# Substitutions in a minibinder against an SMI1/KNR4 family protein

A site that mixes hydrophobic side chains with charged groups and exposed backbone poses a chemical problem: a binder must cover the nonpolar surface without leaving buried polar atoms unpaired. The target here, an SMI1/KNR4 family protein from Actinomycetes, presented such a site to a helical minibinder of 67 residues. All structures and binding effects described here were predicted by computation, and none was measured.

Target sequence: MNKANYSERLAPAGLIFLGLMGRESPLVPPTLAALAPGYPPESGAWPRAVVGTDVPDFIAIANAGWFEISLRGGLVVDDREFLVAVEISEGDWWWAHVKLAECWDMMGAGSAAALGTGFGVPDFAMLSLAGDVIVCGTAGGDMIGAVVVNKFHDLTGLRELADWKAGWPGTPQQERHAARRWLESIDH

Starting binder: MGWNLLISTADRLAEAVADAYEEEGEDDIEELVEEAVEEALKDEPGLFRGELIFQVSFNVRRIRAAR

This is the structural model for those sequences.
Amino acid sequence: MNKANYSERLAPAGLIFLGLMGRESPLVPPTLAALAPGYPPESGAWPRAVVGTDVPDFIAIANAGWFEISLRGGLVVDDREFLVAVEISEGDWWWAHVKLAECWDMMGAGSAAALGTGFGVPDFAMLSLAGDVIVCGTAGGDMIGAVVVNKFHDLTGLRELADWKAGWPGTPQQERHAARRWLESIDH
Amino acid sequence: MGWNLLISTADRLAEAVADAYEEEGEDDIEELVEEAVEEALKDEPGLFRGELIFQVSFNVRRIRAAR
């Protein structure tokens, strides 16, 4: 797998590939970020924007919803740059630094390509450059959309999962170090 | 990798593994997990084997601790 593959894989979504983040960065690992929506907050629910696939123009509605909650949540800011999880090699995931083009399509063309991970539905994990806002694509039953996870440093379950990954003999060394580095960065 | 599907699959497989382990008592949990994952991959080959094993193993531990 090479860098040209990332640009071509992300172009259908309207994401301009700027490079891979350094592996020493103290960011939540992508494999943990992708699972964060499964750990609900103490009260309420994570903000989400979803639409039924039986609704006319549901792709456009889902895309508008993704953009709205991404702006409100702080993923998309003035520079339109953020991180998206990409598979470097089989089983090895990290953060790709991207810029949102003027013409984009997360829920349609993007999810039919890399953002769907081979399933053709929204199945992506995104992280703010500051490392504090996660936005994931979600699909289930007859709906698609996006969910925002913030304050995830306070999620006991996610921290337990990170600690488990950091100590799991079957986890590649790079991933163990990334999980440990993230946990240390949040002063717990 | 199918993150949405991975979460739901791992939950289902972990319950099955925990139940099987309790019923048989002497089976190797790691082998039960690997067997369950291999069967699931036949139906959903797009799921990532390593992450599914990892997540099922984690979920089994949590289920057993709660019982």

Each candidate was made from the template, meaning the best design up to that point, and compared with it.

## G2V

Binder G2, in the N-terminal loop, hydrogen-bonded through its backbone to target T117 and D123. Valine was predicted to destabilize the complex, and glycine stayed. No reliable pose emerged, but a branched side chain may have hindered the loop's close approach.

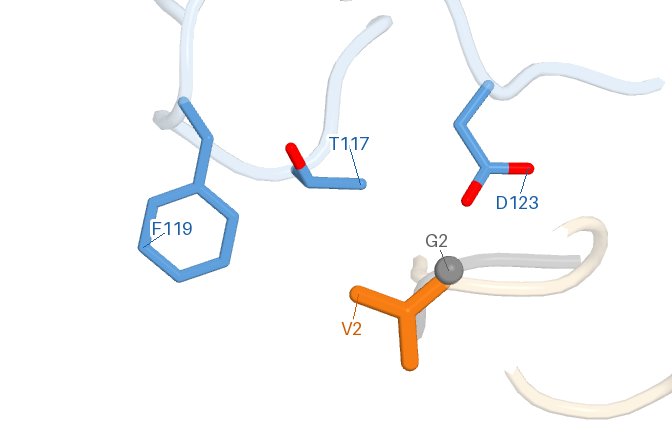
G2V beside target T117, F119 and D123, with the old side chain gray, the new one orange and target residues blue. Here and below, any dashes link polar atoms that lie close in one sampled model; the text goes by what most predictions agree on, which may be fewer bonds.

## E38D

Binder E38, in helix 2, had no persistent contact with the target. The shorter aspartate ranked higher and entered the template. It also lay outside the interface. Elsewhere, binder W3 exchanged target T31 for F124, and binder E51 lost its salt bridge to target K165, shifts that did not clearly explain the gain.

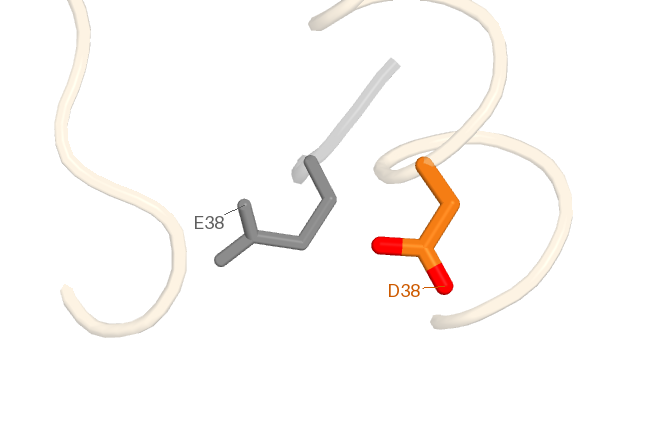
E38D, with no target residue near enough to draw.

## M1H/F58M/R62K

Binder M1 rested on target W93. In helix 3, F58 contacted target Y39, E160, L161 and W164, while R62 lay against target Y39. Predicted binding was weaker with these substitutions, and the template was retained.

Binder H1 kept the contact with target W93 and hydrogen-bonded to target T117, but M58 and K62 only grazed the surface, and binder F54 lost target K165 and W168. Looser packing along helix 3 was a plausible cause, although no substitution was isolated.

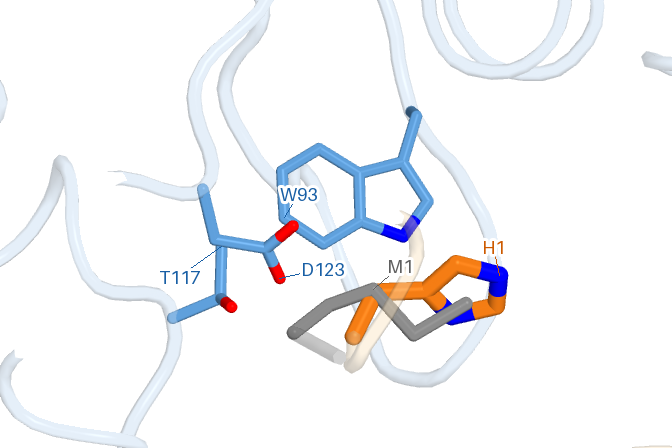
M1H with target W93, T117 and D123.

## F54Y

Binder F54, in helix 3, sat among target L161, W164, K165 and W168. Adding a hydroxyl to its ring was predicted to be strongly deleterious, so phenylalanine remained. The candidate could not be placed with confidence. This largely nonpolar pocket may have offered the hydroxyl neither room nor a partner to replace water.

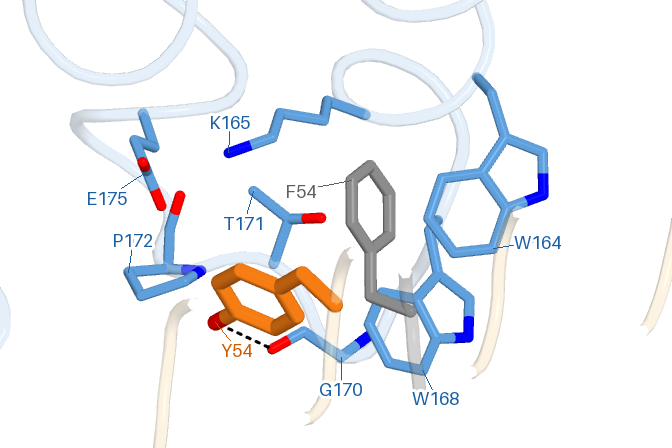
F54Y among target residues including W164, K165, W168 and E175.

## G2D/N4E/F54L

Binder G2 and N4 both hydrogen-bonded to target D123, and N4, in helix 1, also engaged target P122 and T138. Binder F54 occupied the pocket beside target W164. The candidate ranked far lower and was discarded.

Without a dependable pose, the cause remained uncertain. The new carboxylates could have repelled target D123, and leucine could have filled the pocket less fully than phenylalanine.

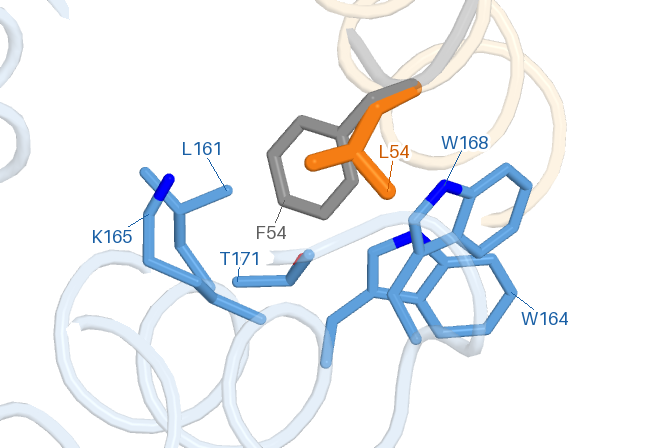
F54L, with the variant laid onto the earlier design's pose, near target L161, W164, K165 and W168.

## Q55I

Binder Q55, in helix 3, only brushed target L35, Y39 and L161. Isoleucine was predicted to stabilize the complex greatly, and this candidate became the template.

The new side chain packed against target L35. Nearby, the binder's F54 backbone gained a hydrogen bond to target W164, and its N59 gained one to target Y39. Hydrocarbon probably suited this patch better than an amide, which is costly to remove from water, and may have helped seat the helix.

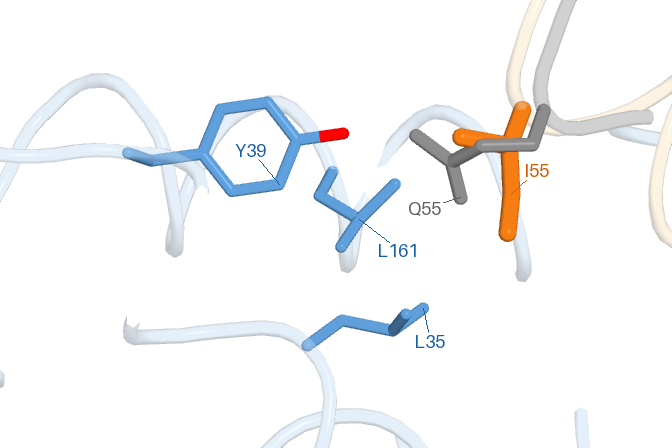
Q55I with target L35, Y39 and L161.

## F48N/I55L/R61M

Binder F48, in a loop, made no lasting target contact in the template, whereas I55 touched target L35 and R61 touched target W164. The modelled interaction got stronger, and all three substitutions were carried forward.

Binder L55 and M61 kept those partners, and N48 stayed free. A subtler fit or the removal of an unused aromatic group might have helped, but the contacts did not explain the gain or apportion it.

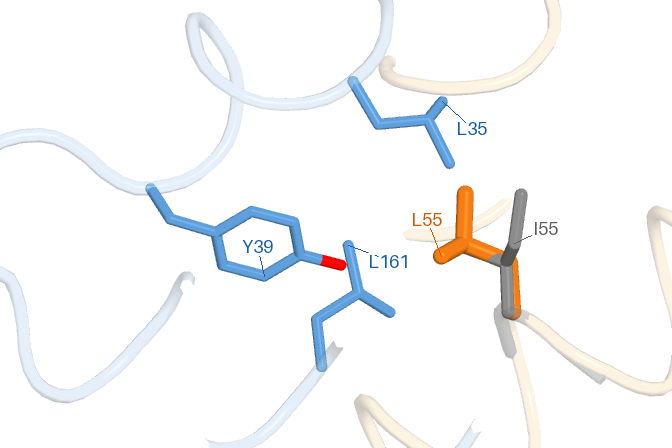
I55L with target L35, Y39 and L161.

## E26G

Binder E26 lay in a loop without a regular target partner. Glycine was predicted to be about neutral and was not adopted. It formed no stable contact either, consistent with a position that contributed little to the interface.

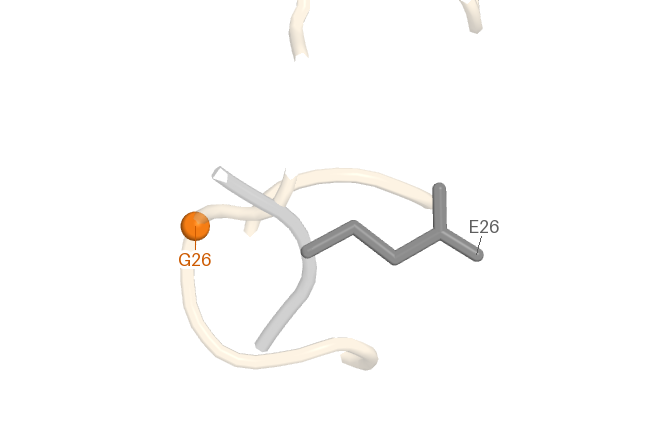
E26G, with no target residue within drawing distance.

## E51H

Binder E51, in helix 3, had no sustained target contact in this template. With histidine, predicted binding was much weaker, and glutamate was kept.

Histidine likewise found no partner, while binder W3 shifted from target F124 to T31. These contacts did not account for so large a loss. Removing the negative charge might have altered longer-range electrostatics or helix stability.

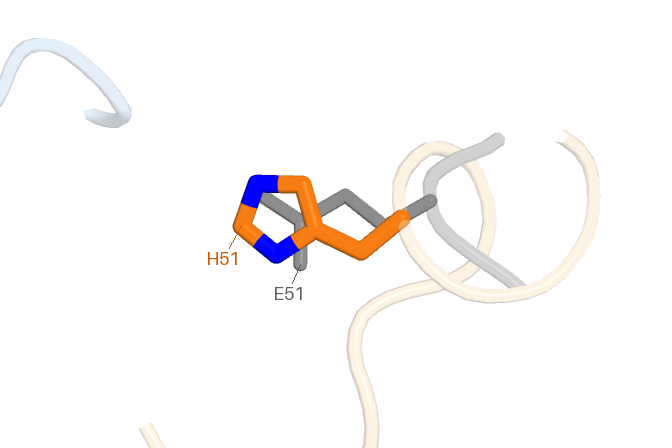
E51H, with no target residue close enough to show.

## I7F

Binder I7, in helix 1, leaned on target L35. Phenylalanine was predicted to destabilize the complex severely and was rejected.

The ring reached target G38 and Y39 as well as L35. However, binder W3 lost target F124, and binder N4 lost its hydrogen bonds to the backbone of target P122 and G137. The extra bulk probably displaced the start of the helix, gaining local contact at its neighbours' expense.

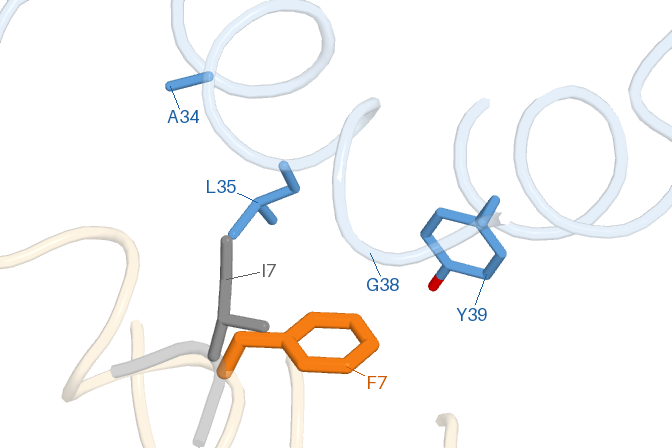
I7F with target A34, L35, G38 and Y39.

## W3F/L32V/E51H

Binder W3, in helix 1, nestled against target A34, W93, D123 and F124. Binder L32, in helix 2, and E51 had no consistent target partners. The combination ranked far lower, leaving the template unchanged.

Binder F3 touched target T31 in place of F124, H51 engaged target G91, and N4 lost its hold on target G137 and T138. Since E51H alone had carried a large predicted penalty, it could have accounted for much of this one.

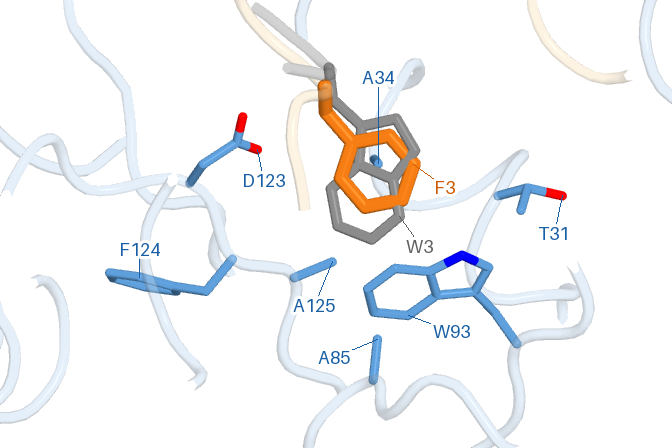
W3F from the triple substitution, with target residues including T31, W93, D123 and F124.

## W3F

This candidate replaced only binder W3, whose contacts were target A34, W93, D123 and F124. The modelled interaction got weaker, and tryptophan stayed.

Phenylalanine preserved the backbone hydrogen bond to target D123 and most of the packing, but missed target F124. The larger indole apparently spanned the pocket better.

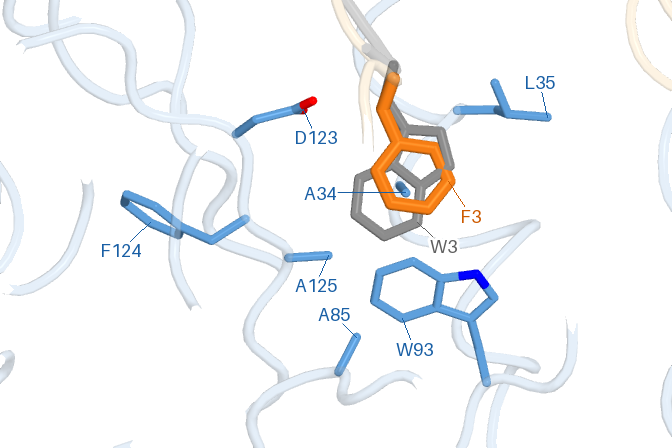
W3F alone, with target residues including A34, W93, D123 and F124.

## G2D

The backbone of binder G2 hydrogen-bonded to target D123. Aspartate was predicted to be highly deleterious and was not retained.

It lay against target T117 without that bond. The binder's helix 3 also lost its I53 contact with target W168 and its hydrogen bonds to target W164 and Y39. Together with G2V, this suggested that the loop needed glycine's small size or backbone freedom, with charge repulsion a possible added cost here.

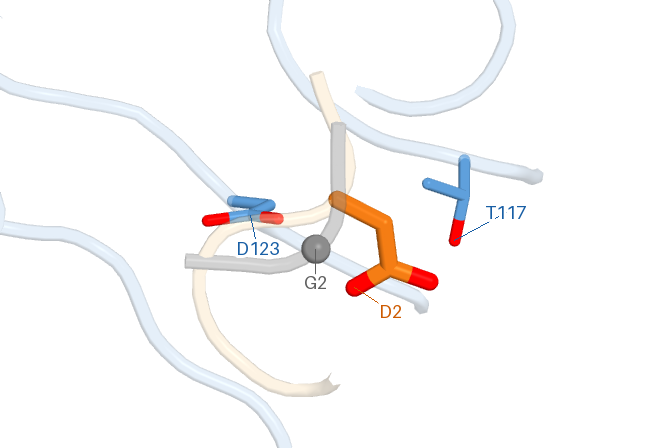
G2D beside target T117 and D123.

## M1F/L6Y/S57W

The backbone of binder M1 hydrogen-bonded to target D123, L6 in helix 1 skimmed target L35, and S57 in helix 3 met target W168. Aromatic residues at all three positions made predicted binding far weaker, and the template stood.

No trustworthy pose resulted. Crowding was plausible because every side chain grew, but it could not be traced to one position.

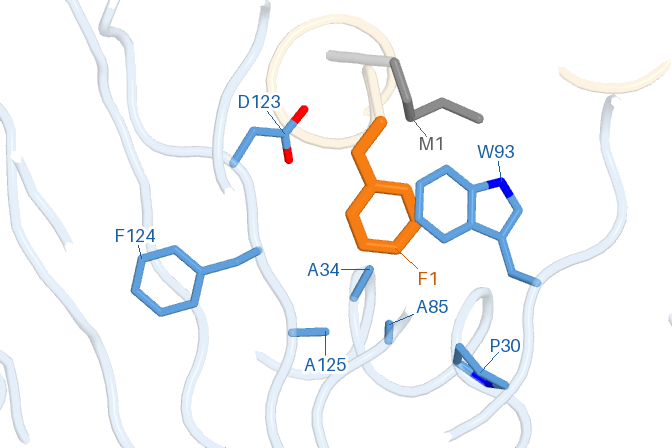
M1F with target residues including P30, A34, W93 and D123.

## F58L

The ring of binder F58 bridged target Y39, E160, L161 and W164. The leucine candidate ranked much lower and was set aside.

Leucine reached only target Y39 and G157, and binder I53 and F54 lost contacts too. New interactions with target L35 and K165 did not compensate. As methionine had also made poor contact here, a broad, flat ring seemed necessary to span this surface.

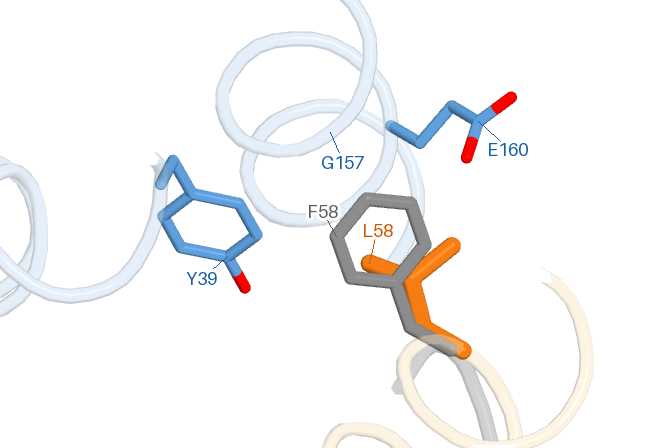
F58L, with the old binder laid onto the new pose, near target Y39, G157 and E160.

## L55Y

Binder L55 sat against target L35. With tyrosine, the modelled interaction got much weaker, so leucine remained.

Tyrosine touched target L35, Y39 and L161 and hydrogen-bonded to Y39, yet the backbone of binder F54 lost its bond to target W164. The ring may have wedged the helix out of position. Both glutamine and tyrosine lacked that neighbouring bond, whereas the compact, nonpolar isoleucine and leucine allowed it.

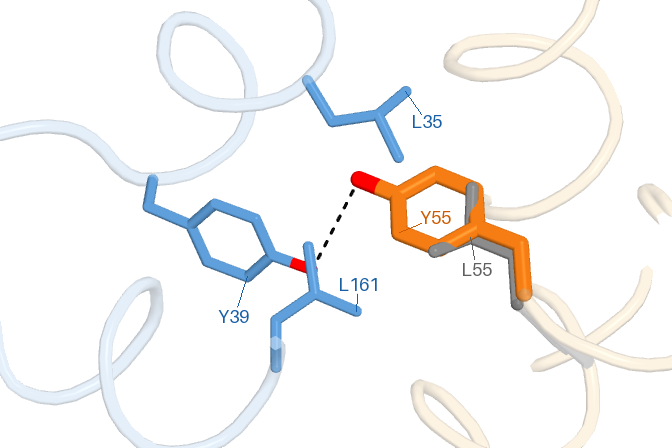
L55Y with target L35, Y39 and L161.

## The final design: E38D/F48N/Q55L/R61M

The best design was the template produced by F48N/I55L/R61M. It ranked far higher than the starting binder, and its interface was predicted with confidence.

Final binder: MGWNLLISTADRLAEAVADAYEEEGEDDIEELVEEAVDEALKDEPGLNRGELIFLVSFNVMRIRAAR

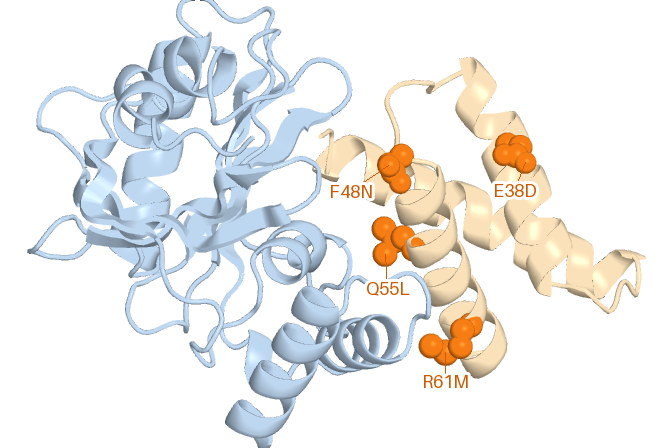
The final complex, with the target pale blue, the binder pale orange and side chains that differ from the start as orange spheres.

## What the target wanted from a binder

The predictions favored two anchoring regions. At the binder's N-terminus, the backbone of residues 1 to 3 hydrogen-bonded to target D123, with glycine preferred at position 2 and tryptophan at 3, against target W93 and F124. Binder N4, never varied alone, supplied hydrogen bonds to target P122, G137 and T138, and a moderately sized I7 covered target L35.

Along helix 3, the predictions favored phenylalanine at 54 and 58, against target L161 and W164, and a branched aliphatic residue at 55, against target L35. Binder I53, S57 and M61 extended the packing over target W164 and W168, while N59 hydrogen-bonded to target Y39 and R62 formed a salt bridge with target E160.

They disfavored valine or aspartate at binder position 2, smaller side chains at 3 and 58, tyrosine at 54 and, for unclear reasons, histidine at 51. Aromatic rings at 7 and 55 touched more of the target yet ranked far lower, so the predictions favored preserving both anchors over adding contact that disturbed either one.